Client: An exposed phenylalanine on a helix marks the site on my target, a 3-hydroxyacyl-ACP dehydratase FabZ family protein from Buchnera aphidicola.

Target: MIFFFFGHFPKKYIFPGVLIVESIAQSSGFLLMYSKKNTAFSNKICGLTGIYKTSFINPVYPGDQMIVESYFKKELSGIYVFSGIVMVKKKIVCRSTISLALL

Starting nanobody: DVQLVESGGGLVQPGGSLRLSCAASGFTSSIYLMGWFRQAPGKEREFIGSINVRIPMIFYAVSEKGRFTISRDNSKNTLYLQMNSLRPEDTAVYYCAAFAIRSGGRAIMYWGQGTLVTVSS

The two are predicted to dock like this:
Amino acid sequence: MIFFFFGHFPKKYIFPGVLIVESIAQSSGFLLMYSKKNTAFSNKICGLTGIYKTSFINPVYPGDQMIVESYFKKELSGIYVFSGIVMVKKKIVCRSTISLALL
Amino acid sequence: DVQLVESGGGLVQPGGSLRLSCAASGFTSSIYLMGWFRQAPGKEREFIGSINVRIPMIFYAVSEKGRFTISRDNSKNTLYLQMNSLRPEDTAVYYCAAFAIRSGGRAIMYWGQGTLVTVSS
């Protein structure tokens, strides 16, 4: 998996959008599980349950550094919704809304 | 196991700057995220942000972003937190954390012992 990206798009490749969304989900889960007092979440795992309004606005190239800002939106019956904005050099490259659940 | 050791905390005047460091040692090849948290007296622990060690992505929690910058040494074993324009409300114990995948696919969180930052005149 890790090297599939480099082998699939040599030289002029654009960073795959699915990896951007996956990384937002991982960091949002990190935020969810380990902020606050942690007691409510100590014995649970976090799973991605949905990807919603996602747009890849500008391409991401090798050498680019992505900065993600994530915004907790709401919780509905154990489903936690985050909205994220991804930037490279202060330009938006991706907007995504995802949902996570504690399993 | 992974060991995390924070340093760089101390007393600083309002408006000042500090750079915190987190040295990772041990089984560091299992780490895929590193991050910073802080906990002020009487407050819940607050996530500051994280860096992915496998892709070029830094994640910041929505807060007073713009004053704090996360970075990682290319040697891959040291995480930094640059804090500028410090305010008394930034007084807290700052913790480094690492999220690792171990054998069997189990995810484990490692924590440092924390470094105290005091912002006071």

Consultant: That is target F30, surrounded by binder L33, F37, F47, S50, F99 and M109, numbering each chain sequentially. Nearby, CDR2 pairs backbone to backbone with the target strand carrying M66 and V68. Every structure and binding outcome here is computed, not measured.

Client: In that pairing, binder I58 hydrogen-bonds to M66 and V68 and rests against target Q65 and I67. What happens to binding with I58Y?

Consultant: It likely goes down. The mutant has no reliable pose, so I can only infer that tyrosine fits poorly beside the strand.

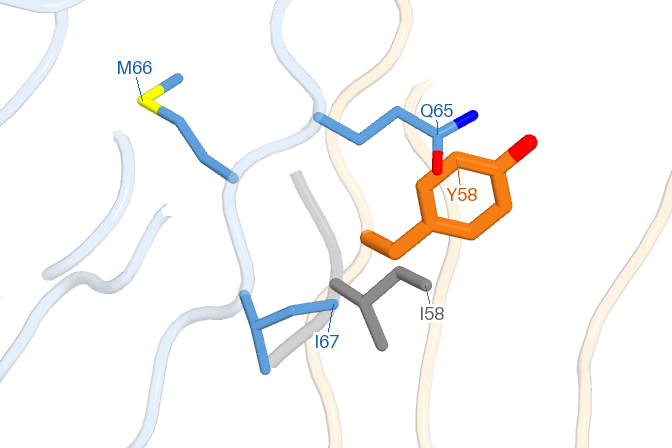
I58Y beside target Q65, M66 and I67, with the old side chain gray, the new one orange and target residues blue. Throughout, dashed lines are the polar contacts of just the one model drawn; some don't hold up in repeat predictions, and the text doesn't count them.

Client: I55 in CDR2 touches target F15. Would dropping I55S from my panel mean missing a better binder?

Consultant: No, predicted binding declines, and the docking becomes uncertain. Small, polar serine probably cannot replace isoleucine's hydrophobic contact with the ring.

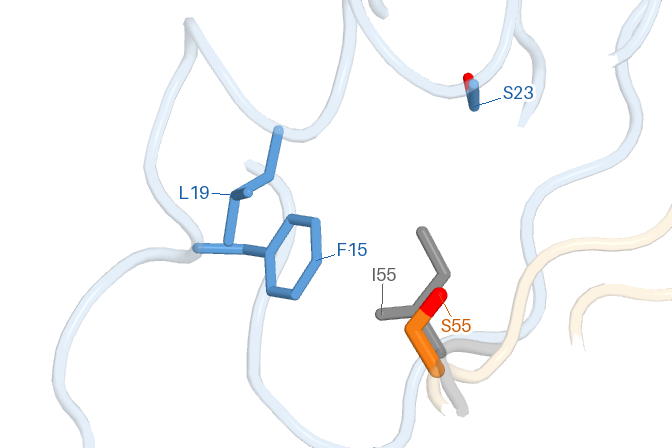
I55S with target F15, L19 and S23.

Client: P56 in CDR2 lies against target Q65 and makes backbone hydrogen bonds with Q65 and M66. What is the expected effect of P56F?

Consultant: Essentially none, so the parent stays. Phenylalanine loses the Q65 hydrogen bond but keeps the other contacts and reaches target G63, which may compensate.

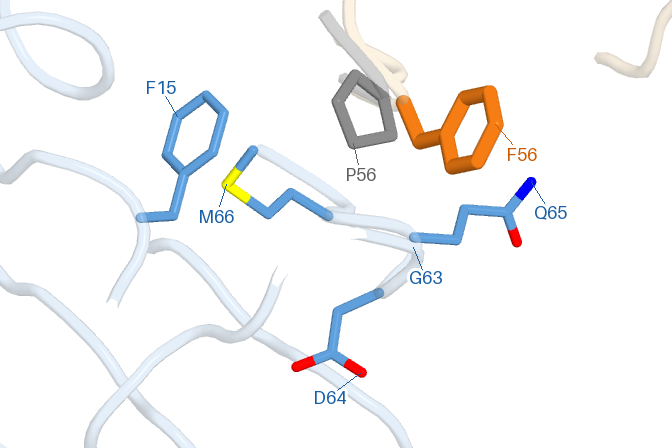
P56F with target F15, G63, Q65 and M66.

Client: A107 in CDR3 has no lasting target contact. Does A107S make the association less stable?

Consultant: No, it is predicted to become more stable, and this mutant becomes the parent. Serine makes no steady contact either. Elsewhere, binder S50 gains a hydrogen bond to target S27 and binder V62 leaves target S70, so any benefit seems indirect.

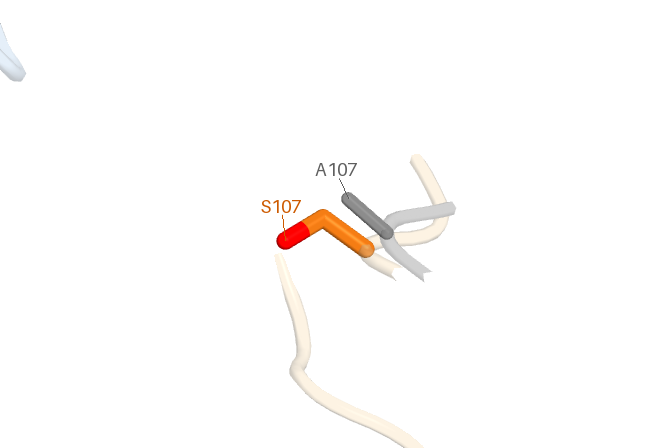
A107S, with no target residue close enough to draw.

Client: Back to binder I58, lying against target Q65 and I67. Is I58F positive, negative or null for affinity?

Consultant: Strongly negative, most likely, with no dependable pose. Since both phenylalanine and tyrosine do poorly, the bulky ring is a likelier culprit than tyrosine's hydroxyl.

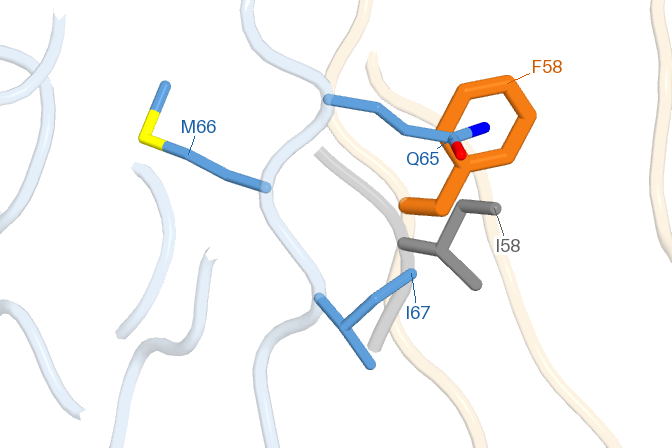
I58F with target Q65, M66 and I67.

Client: V53 in CDR2 has no consistent target partner. How would you categorise V53L?

Consultant: Affinity-enhancing, by prediction, and it is carried forward. Leucine finds no partner either, while packing is lost between binder L33 and target Q26, and between binder P56 and target Q65. The contacts don't explain the gain.

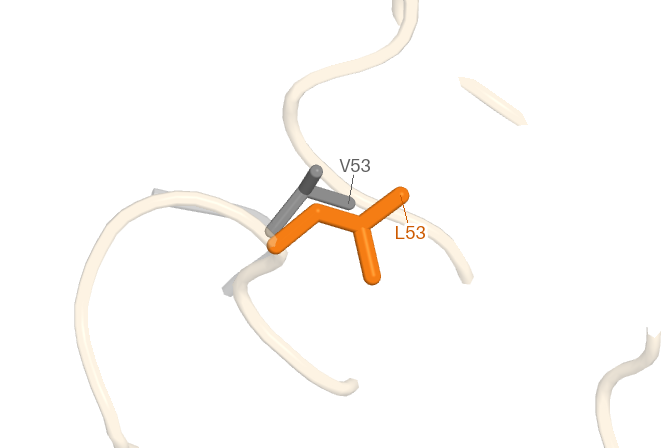
V53L, with no target residue within drawing range.

Client: Binder P56 now touches target F15 and M66, with both its hydrogen bonds intact. What happens with P56H?

Consultant: Binding likely weakens. Histidine keeps only the backbone bond to M66. Unlike phenylalanine, it seems to offer no packing in exchange for proline's.

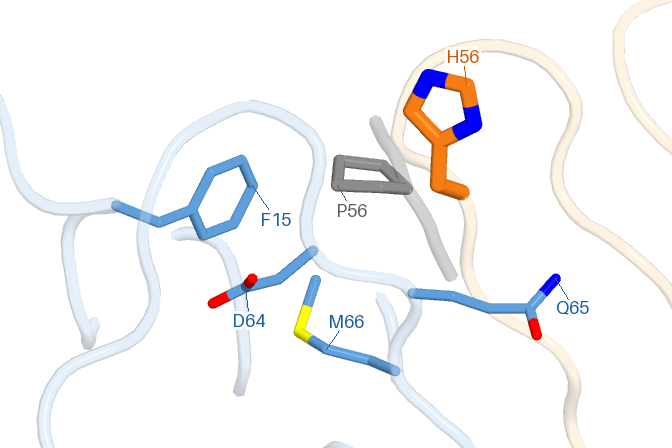
P56H with target F15, D64, Q65 and M66.

Client: P56Q+I58R changes two binder residues lying along target Q65 to V68. Would I miss a better binder by skipping it?

Consultant: No, predicted binding falls sharply, and no trustworthy pose emerges. Long polar side chains may unsettle the strand pairing, though neither mutation can be blamed alone.

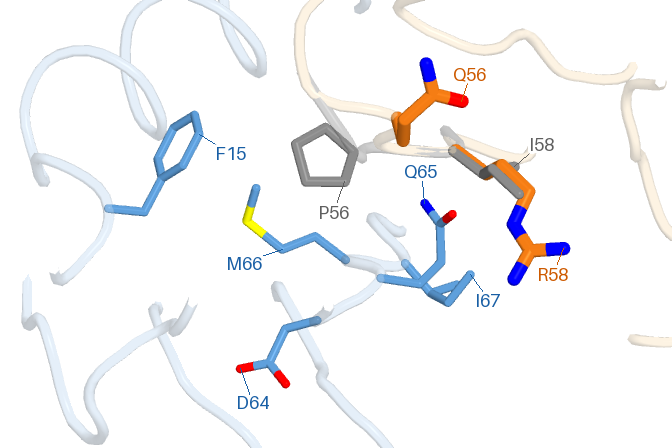
P56Q+I58R laid onto the parent's pose, with target F15, Q65, M66 and I67.

Client: Neither R102 nor I108 in CDR3 steadily touches the target. For my report, what should I expect from R102L+I108E?

Consultant: It is expected to enhance binding, and both mutations join the parent. Neither new residue makes a steady contact, but binder P56 regains packing with target Q65, and binder V62 meets target E69 and S70. The effect may be indirect, and the credit cannot be divided.

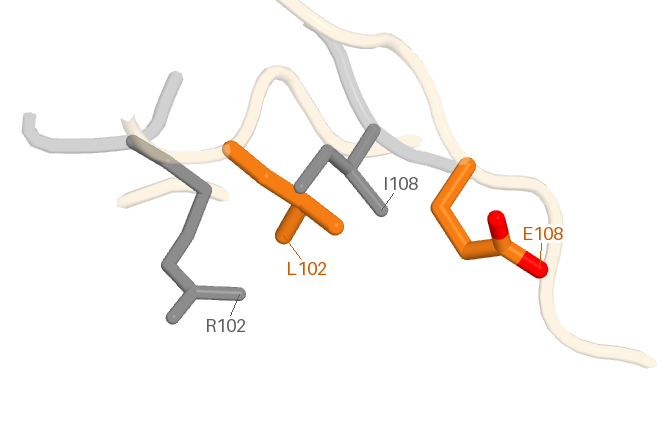
R102L+I108E, with no target residue near enough to show.

Client: With binder P56 again resting on target Q65, does P56M destabilise the association?

Consultant: Yes, the modelled association is less stable. Methionine retains only the M66 backbone bond, and binder F99 loses target F30 and Y34. A flexible chain apparently fails to settle against Q65 as proline does.

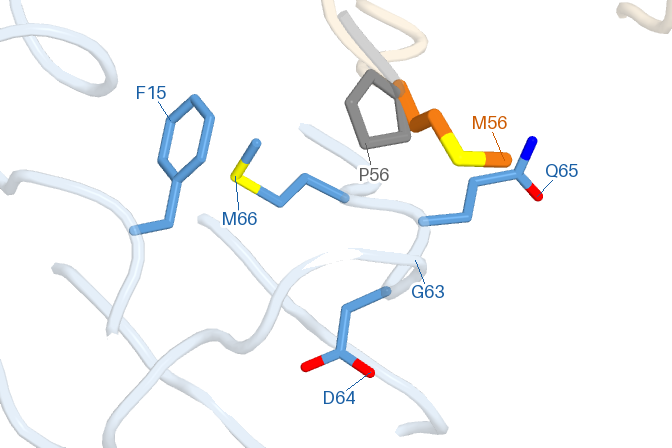
P56M with target F15, G63, Q65 and M66.

Client: Y32 in CDR1 touches target F30 in this parent. How do you rate Y32N for affinity?

Consultant: Null, most likely, so tyrosine stays. Asparagine leaves F30, and binder F99 leaves target Y34. Binder L33 gains packing with target Q26 and binder S50 a hydrogen bond to target S27, perhaps balancing those losses.

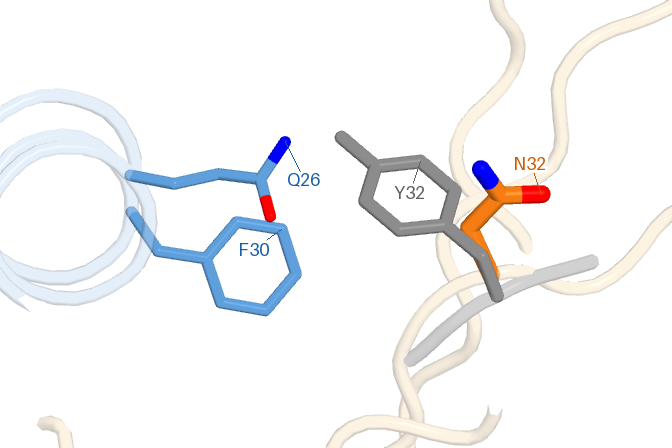
Y32N with target Q26 and F30.

Client: Categorise P56E, which replaces the binder proline held against target Q65 and bonded to M66.

Consultant: Affinity-reducing, in the prediction. Again only the M66 backbone bond survives. Nearby target D64 might repel glutamate, but histidine and methionine also do poorly, so lost packing is the simpler explanation.

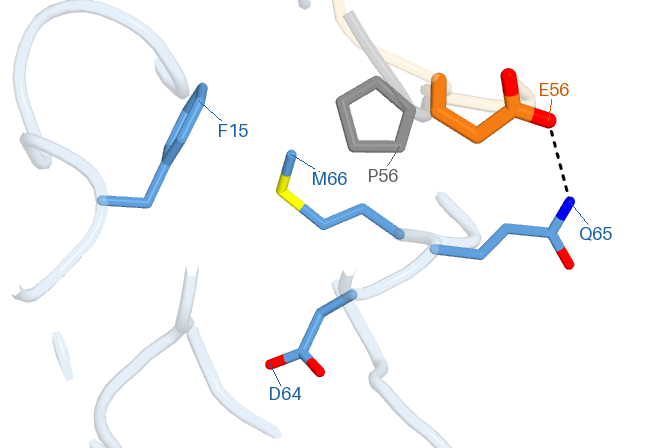
P56E with target F15, D64, Q65 and M66.

Client: M57 in CDR2 reaches between helix and strand, touching target I20, S23, M66 and V68. What happens to binding with M57A?

Consultant: It likely goes up, making this the new parent. Alanine touches only M66, but binder Y32 now meets target Q26, binder N52 hydrogen-bonds to Q26, and binder I55 reaches target E22. Framework hydrogen bonds to target Y34 and S35 disappear, as does binder P56's packing with Q65. Removing bulk may let the loops settle closer to the helix.

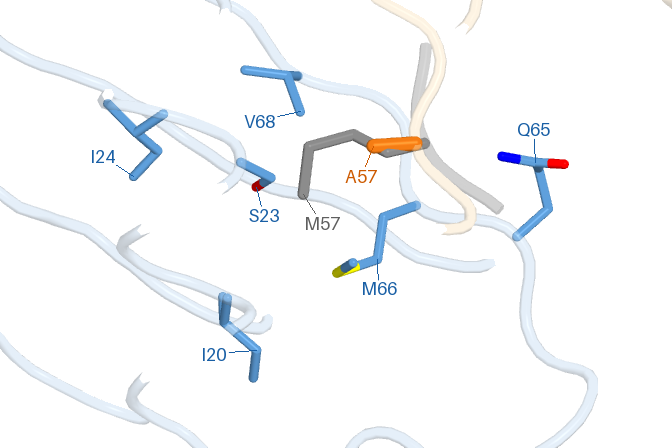
M57A with target I20, S23, M66 and V68.

Client: F99 in CDR3 sits against target F30 and M33. I'm tempted to drop F99L. Would I lose a better binder?

Consultant: No, predicted binding declines steeply. Leucine still touches both residues, but binder I101 loses M33. New contacts from binder L33 to target Q26 and binder R45 to target Y34 do not make up for it. A flat aromatic face probably fits this patch better.

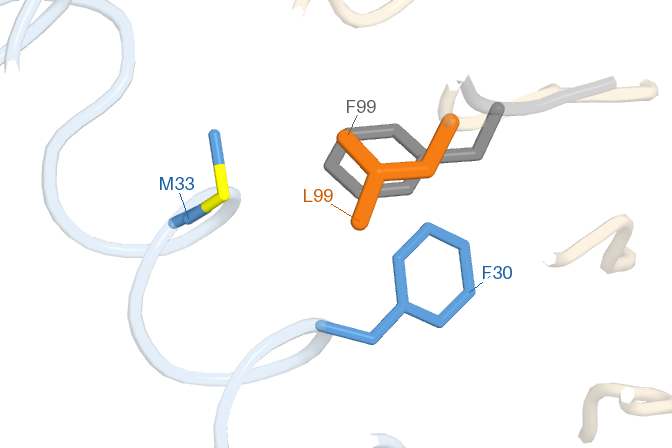
F99L with target F30 and M33.

Client: F59 in CDR2 spans target S27 and L31 on the helix and V68 and S70 on the strand. What is the expected effect of F59I?

Consultant: It is expected to diminish binding greatly. Isoleucine loses only the S70 contact, but its shorter, branched shape probably underfills the groove.

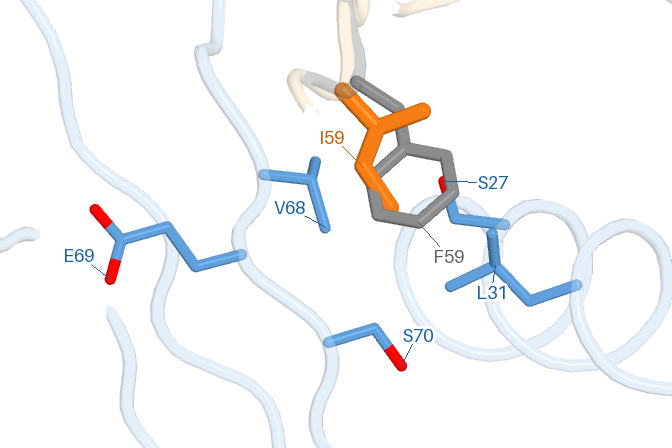
F59I with target S27, L31, V68 and S70.

Client: Binder Y32 now rests on target Q26, while G105 in CDR3 grazes target K44 and I45. Does Y32V+G105I make the association less stable?

Consultant: Yes, by prediction. Valine loses Q26, and isoleucine only brushes target N43, K44 and I45. Binder F59 gains target E69, but binder I101 loses target M33. Either the lost tyrosine contact or a stiffer CDR3 could be responsible.

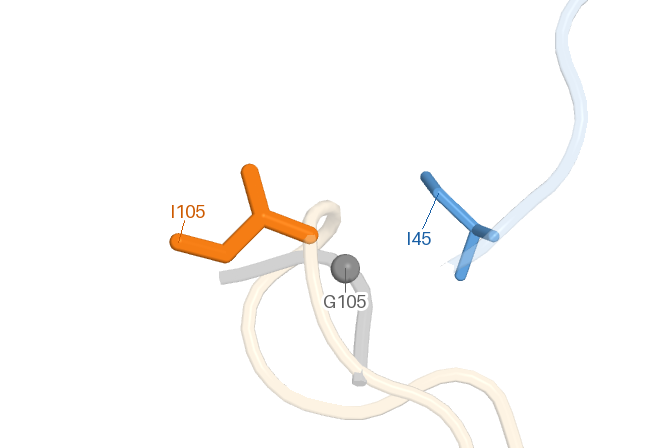
G105I with target I45.

Client: Which design is best overall?

Consultant: The one carrying V53L+M57A+R102L+A107S+I108E. It is predicted to bind far better than the start, with a confidently modelled interface.

Final nanobody: DVQLVESGGGLVQPGGSLRLSCAASGFTSSIYLMGWFRQAPGKEREFIGSINLRIPAIFYAVSEKGRFTISRDNSKNTLYLQMNSLRPEDTAVYYCAAFAILSGGRSEMYWGQGTLVTVSS

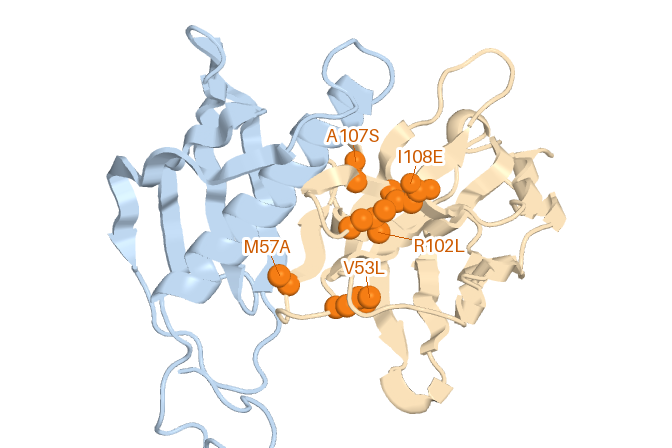
The final complex, with the target pale blue, the binder pale orange and side chains that differ from the start as orange spheres.

Client: What does this target want from a binder?

Consultant: The predictions favor a hydrophobic cradle around target F30, L31, M33 and Y34, built from binder L33, F37, F47, F99, I101, M109 and W111. They also favor CDR2 backbone pairing with target M66 and V68.

On the binder, that means phenylalanine at 59 and 99, isoleucine at 55 and 58, and a small residue at 57, with N52 hydrogen-bonding to target Q26. Proline suits 56, where only phenylalanine matches it among the replacements tried. L53, S107 and the L102 and E108 pair are favored without steady contacts of their own.

They argue against aromatic rings at 58, serine at 55, histidine, methionine or glutamate at 56, and, especially, trading the rings at 59 or 99 for smaller aliphatic side chains.